# Mutations in an antibody Fv against YcfA

Target sequence, YcfA (possibly one domain of it): MKSISGKEFAKILEQNGWQLLRINGSHHIYGKPNNPARISVPIHGNQALKPGLLRYFLKVANLTDNDL

Starting Fv: VH: EVQLQQSGPELVKPGASVKISCKASGYTLTEPTTNWVKQSHGKSLEWIGDILHVNGKTSYNQKFKARATLTVDKSSSTAYMELRSLTSEDSAVYYCVKSLLNEDDNAVMDVWGTGTTVTVSS VL: DIVMTQSPASLAVSLGQRATISCRASKSVKFFNDNGLHWYQQKPGQPPKLLIYLASSLESGVPVRFSGSGSGTDFTLNIHPVEEEDVATYYCQHEGIYSITFGSGTKLEIK

A model of the two together, with the target as the first chain:
């Protein structure tokens, strides 16, 4: 599993139908039509997402490391 | 605060199944994940799998994948683990564990349930 | 899967002294600038409690006499000074994207 930044993950989310709804501080909030989940992606330059958070985000977005 | 109450002890025969409940109380956490952990002989800890409440997406430890089924009931805030084809090796305490977002923007297994003792009789 | 090896299996330490518990991963648990390694305390009759996350970060409410260090494959939990309430079994835990694994545990006693 390679590491991925918040910025890179946000791009993957957009490629998979998630839309930026708002920006709250360093967090970019994503949503998807007909999906109640929200993904609050921390964006800090090229800083990698923490492993537990990435694991959580992948499940919410129904993605795997093959999508990264 | 989140508190996890698990169902009571189970005494079952080999070959049977058990279904353990884990009910969360307190305020709602955004998109919680429930993990299940087996503790054998009061020492060995093994991760069984996890389930995401919002969409029911599961991941399993390969060791348990054929015999375990994780589900959730969102209306009652209750997670379930069913373990089938039980043997004496399955006698253990089973915990549900919530992964919570901490102050470093990481999700970490932090809140443990009360535990459910399963005893498989010969 | 990553195998987590703890040593010693048990130790006895005098009150006020230092307890040192080791955890070794069969492969690096390093994730960019972080280590996917956590420490738990389990007192008799209780579920485990999170002490340290990402190798060295102290969970809220945990006394500063607990500290974690290490990177890659070799990790240490230190307790200094040891107090009576620290009688417990301590576990390290690896968190990967696909799996979660635990060390075999280290039982701490007061001598």

The site centers on a helical stretch of YcfA from Pro51 to Val60, flanked by loop residues such as Ser3, Ala37 and Lys50. Binder residues are marked HC (heavy chain) or LC (light chain) and numbered sequentially along each chain; unmarked residues belong to the target.

Every structure here is predicted, and every outcome rests on a computed interface score rather than a measurement. Each step is compared with the working design, the best so far.

## Step 1: LC glycine 36 to alanine

The alanine variant is superior by the score and becomes the working design. This CDR-L1 position goes from no steady contact to grazing Arg55, and the pose shifts. HC Val54 gains Val60, HC Leu101 gains Tyr56 and LC Phe31 gains Arg55, while HC Asp50 loses its salt bridge to Arg55. The new seating may matter more than the methyl group's own contact.

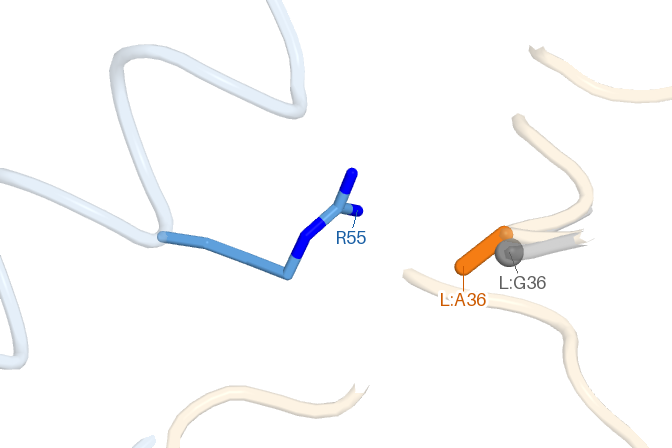
LC glycine 36 to alanine near Arg55, with the old binder laid onto the new pose (old side chain gray, new orange, target residues blue). Dashes in these pictures mark polar contacts in a single prediction; the description keeps to bonds found in a majority of the models.

## Step 2: HC serine 59 to alanine and LC aspartate 34 to glycine

Together these mutations are predicted to be harmful and are dropped. HC position 59 loses its light touch on Lys59, and LC Gly34 only brushes Pro51, where aspartate rested against it. LC Ile97 also loses a backbone hydrogen bond to Lys59. Either truncation could be responsible.

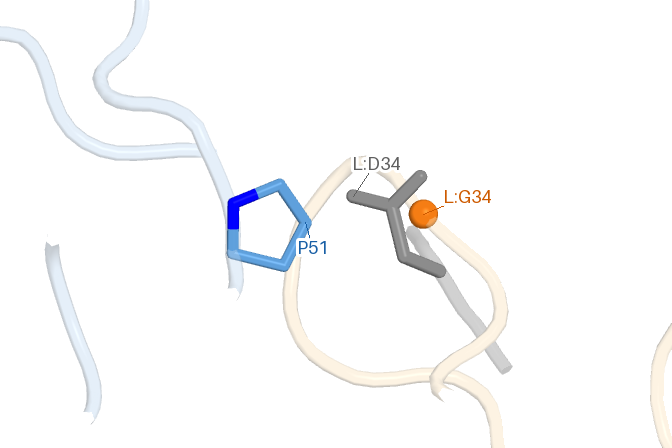
LC glycine in place of aspartate 34, beside Pro51.

## Step 3: LC asparagine 33 to threonine

Threonine is inferior by the score, so asparagine stays. The new CDR-L1 side chain packs against Lys2, which asparagine only grazed, so the contacts do not explain the loss. Branching close to the backbone may suit this loop poorly.

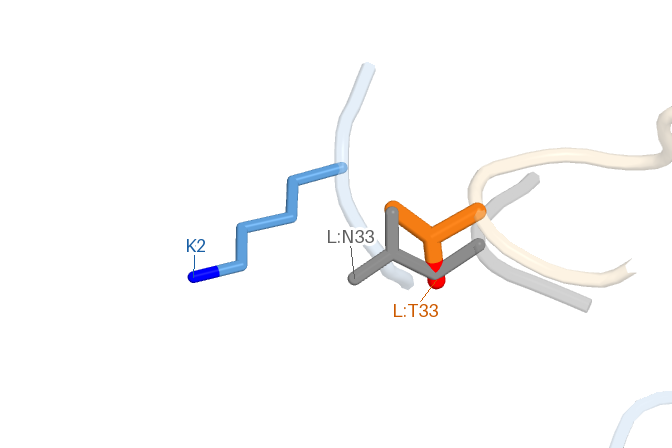
LC asparagine 33 to threonine, with Lys2.

## Step 4: HC aspartate 50 to glycine

The prediction is that this mutation is harmful, and it is set aside. The CDR-H2 aspartate forms a salt bridge with Lys59, whereas glycine makes no steady contact. Leaving the lysine without its charged partner is the likely cost.

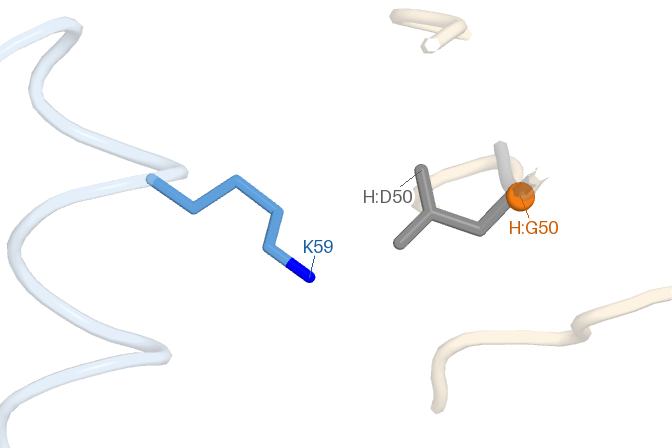
HC aspartate 50 to glycine, with Lys59.

## Step 5: HC aspartate 105 to glycine

This mutation is predicted to be harmless but brings no gain, so it is not kept. The CDR-H3 aspartate skims Lys50 and Leu53; glycine skims only Lys50, and HC Leu101 comes off Tyr56. With no salt bridge to lose, this acid apparently contributes little.

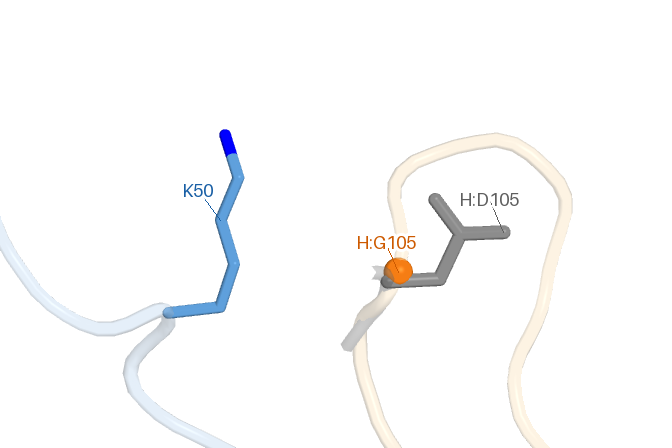
HC aspartate 105 to glycine, near Lys50.

## Step 6: HC alanine 107 to serine

Serine ties with alanine by the score, and the working design stands. Both small CDR-H3 side chains lie against Gly52, and the added hydroxyl finds no hydrogen bond to the target.

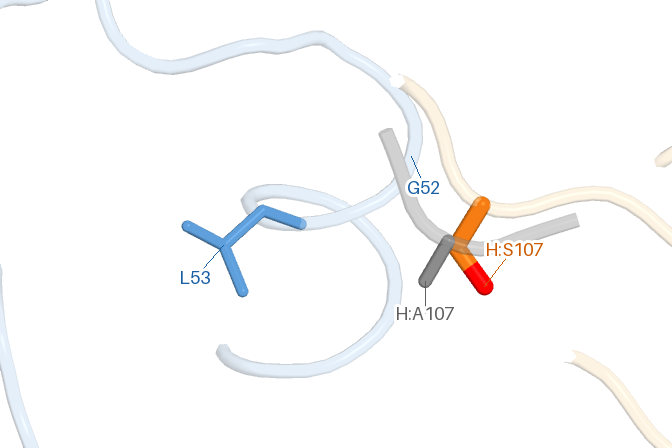
HC alanine 107 to serine, beside Gly52 and Leu53.

## Step 7: HC proline 32 to leucine and HC aspartate 104 to glutamate

The pair is predicted to be helpful, and both mutations are carried forward. In CDR-H1, proline makes no steady contact, but leucine reaches the ring of Tyr56, which HC Leu101 leaves. Either acid at HC 104 just grazes Lys50. Nearby, HC Asp105 settles on Pro42 and HC Asn106 on Lys50. The new hydrophobic contact is a plausible cause, though neither mutation is tested alone.

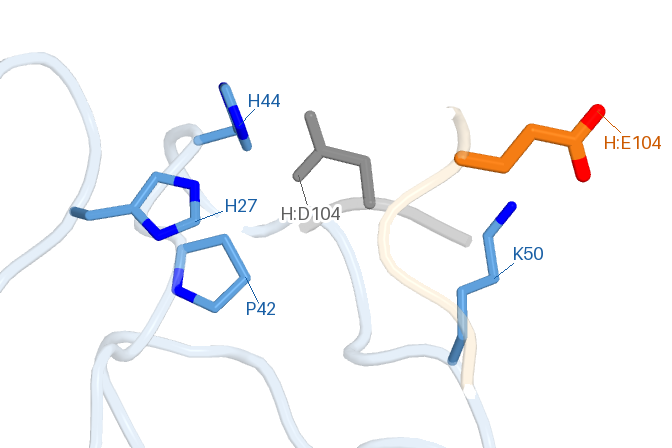
HC aspartate 104 to glutamate, with His27, Pro42, His44 and Lys50.

## Step 8: LC phenylalanine 32 to leucine

By the score, leucine is superior, and it joins the working design. The CDR-L1 phenylalanine spreads over Met1 through Ile4, Leu54 and Leu68; leucine keeps only Met1, Ser3 and Leu68. Its neighbor LC Phe31 gains Asp65, while LC Glu95 stops packing against Arg55. The smaller hydrophobe may let the loop sit better despite covering less of the target.

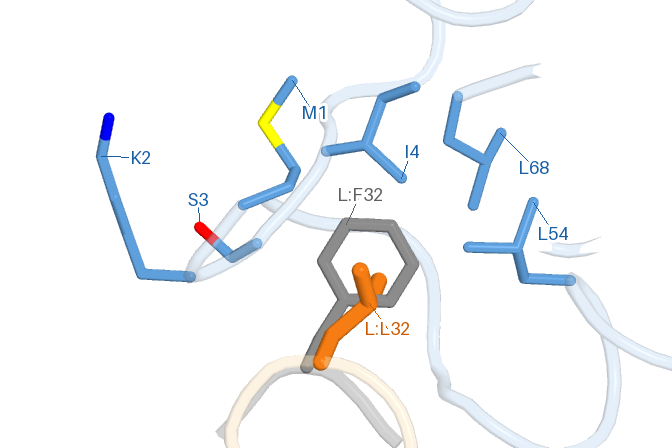
LC phenylalanine 32 to leucine, among Met1 through Ile4, Leu54 and Leu68.

## Step 9: HC leucine 32 to valine and HC aspartate 50 to glutamate

This combination is predicted to be neutral and is not adopted. Valine still meets Tyr56, and glutamate keeps the salt bridge to Lys59 while also lying against it. Elsewhere, HC Asn106 gains a hydrogen bond to the Leu53 backbone, and HC Ser59 loses its bond to Lys59. Preserved chemistry probably explains the tie, although opposing effects could cancel.

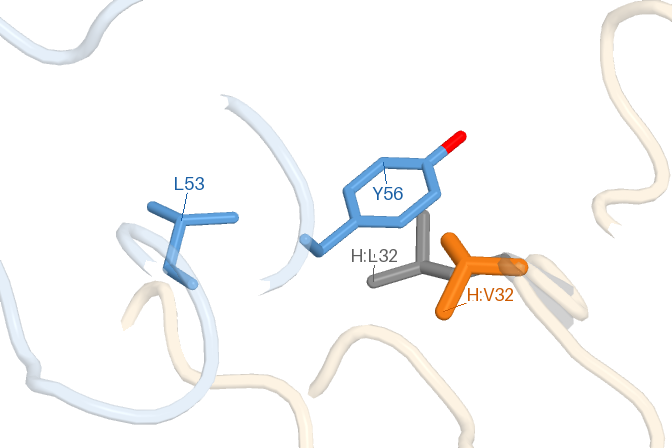
HC leucine 32 to valine, with Leu53 and Tyr56.

## Step 10: LC glutamate 95 to arginine and LC isoleucine 97 to leucine

The double mutant is far inferior by the score and is discarded. In CDR-L3 of the working design, LC Glu95 forms a salt bridge with Arg55, and LC Ile97 nestles against Arg55, Leu58, Lys59 and Thr64. The variant cannot be placed reliably, so its contacts are unknown. Repulsion between arginines is a reasonable suspect, but the leucine may contribute.

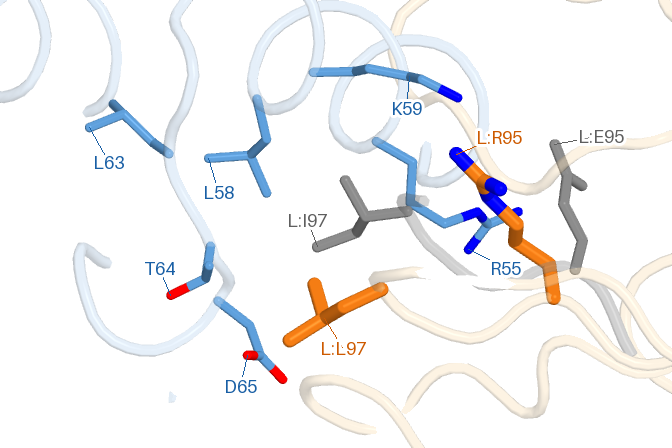
LC glutamate 95 to arginine and isoleucine 97 to leucine, laid onto the earlier pose near Arg55, Leu58 and Lys59.

## Step 11: LC phenylalanine 31 to tyrosine

Tyrosine is predicted to be very harmful, and phenylalanine is retained. The original ring lies against Pro51, Leu54, Arg55, Leu58 and Asp65. In a shifted pose, tyrosine leaves Arg55, Leu58 and Asp65 for the N-terminus and hydrogen bonds to the Leu49 backbone. New salt bridges, HC Asp50 to Arg55 and LC Asp34 to Lys50, do not compensate. The hydroxyl probably fits the original, largely nonpolar seat poorly.

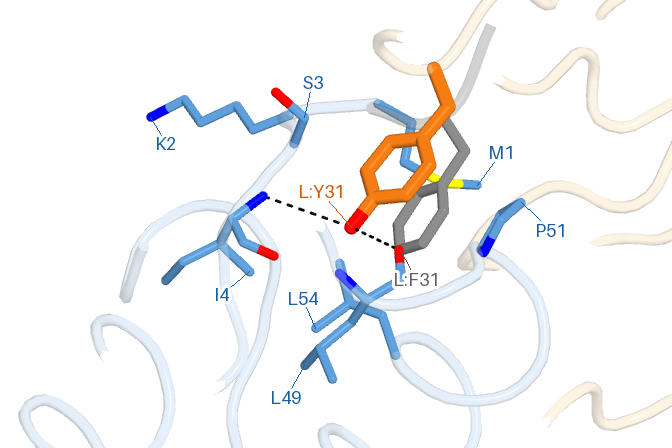
LC phenylalanine 31 to tyrosine near Met1, Leu49, Pro51 and Leu54, with the old binder laid onto the new pose.

## Step 12: LC asparagine 33 to glutamine

The score is essentially unchanged, so asparagine remains. By now it packs against Lys2 and shares a backbone-to-backbone hydrogen bond with it. Glutamine only brushes Met1, Lys2 and Ser3, while LC Ile97 gains Asp65. Close contact with Lys2 seems dispensable, and an unbranched start to the side chain may be what separates both amides from threonine.

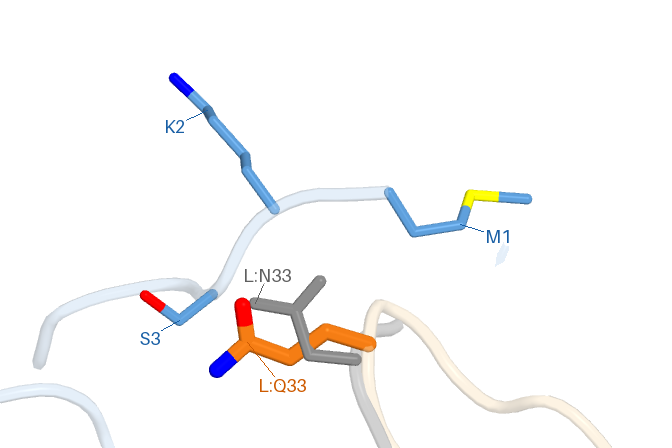
LC asparagine 33 to glutamine, with Met1, Lys2 and Ser3.

## Step 13: HC valine 54 to threonine

A harmless swap, according to the prediction, but valine stays. Threonine has a similar shape, keeps the CDR-H2 contacts with Ala37 and Val60, and adds a hydrogen bond to the Arg38 backbone. That bond may only repay the cost of taking a hydroxyl out of water.

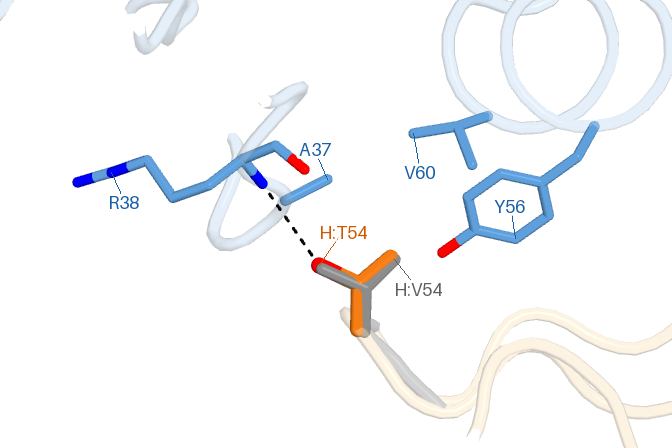
HC valine 54 to threonine, among Ala37, Arg38, Tyr56 and Val60.

## Step 14: HC serine 59 to glutamate

Glutamate proves far inferior by the score and is not kept. The CDR-H2 serine hydrogen bonds to Lys59; glutamate leans on that lysine without forming a salt bridge. Across the interface, LC Phe31 loses Arg55 and Leu58, and the salt bridges of step 11 reappear. A longer acid close to HC Asp50 may disturb the fit around Lys59.

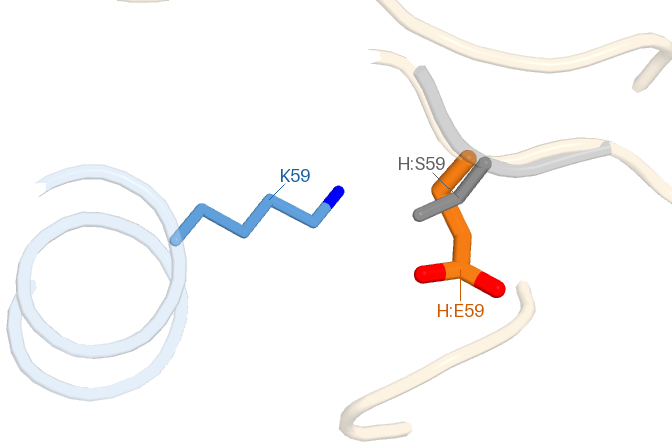
HC serine 59 to glutamate beside Lys59, with the old binder laid onto the new pose.

## Step 15: HC leucine 101 to methionine and LC phenylalanine 31 to tyrosine

These mutations are predicted to be strongly harmful together, and neither is adopted. In CDR-H3, methionine keeps leucine's contact with Leu53. LC Tyr31 holds only Met1 and Pro51, giving up Leu54, Arg55, Leu58 and Asp65. Since tyrosine alone causes a large drop, it is the likelier cause; the effect of methionine is unresolved.

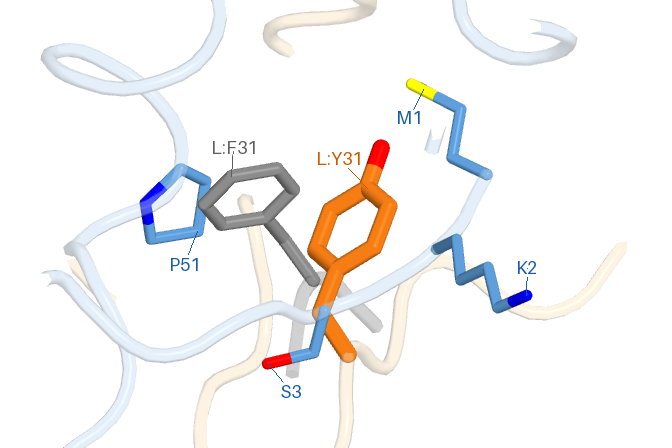
LC phenylalanine 31 to tyrosine near Met1, Lys2, Ser3 and Pro51, with the old binder laid onto the new pose.

## The resulting design

The best design is the one from step 8, carrying LC Ala36, HC Leu32, HC Glu104 and LC Leu32. It is far superior to the start by the score, with a confidently predicted interface.

Final Fv: VH: EVQLQQSGPELVKPGASVKISCKASGYTLTELTTNWVKQSHGKSLEWIGDILHVNGKTSYNQKFKARATLTVDKSSSTAYMELRSLTSEDSAVYYCVKSLLNEEDNAVMDVWGTGTTVTVSS VL: DIVMTQSPASLAVSLGQRATISCRASKSVKFLNDNALHWYQQKPGQPPKLLIYLASSLESGVPVRFSGSGSGTDFTLNIHPVEEEDVATYYCQHEGIYSITFGSGTKLEIK

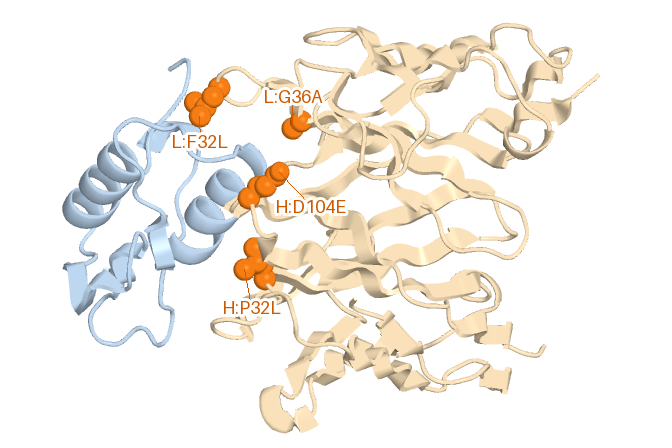
The final complex, with YcfA pale blue, the binder pale orange and side chains that differ from the start as orange spheres.

## What YcfA wants from a binder

The predictions favor nonpolar side chains along the helical stretch: phenylalanine at LC 31 against Leu54 and Leu58, and an aliphatic residue at HC 32 against Tyr56. HC Leu52 and LC Ile97 also pack along this stretch, though neither is tested alone. In CDR-L1, leucine is preferred to phenylalanine at LC 32, and alanine to glycine at LC 36.

The modelled charge pairs worth keeping are an acid at HC 50 for Lys59 and, less certainly, LC Glu95 for Arg55, with a small serine at HC 59 also meeting Lys59. HC 54, 105 and 107 tolerate the changes tried.

The predictions argue against tyrosine at LC 31, glutamate at HC 59, glycine at HC 50, threonine at LC 33, and the paired mutations of steps 2 and 10. Extra polar contacts are a poor guide here: the variants that gain salt bridges while LC 31 slips off Arg55 and Leu58 are all far inferior by the score.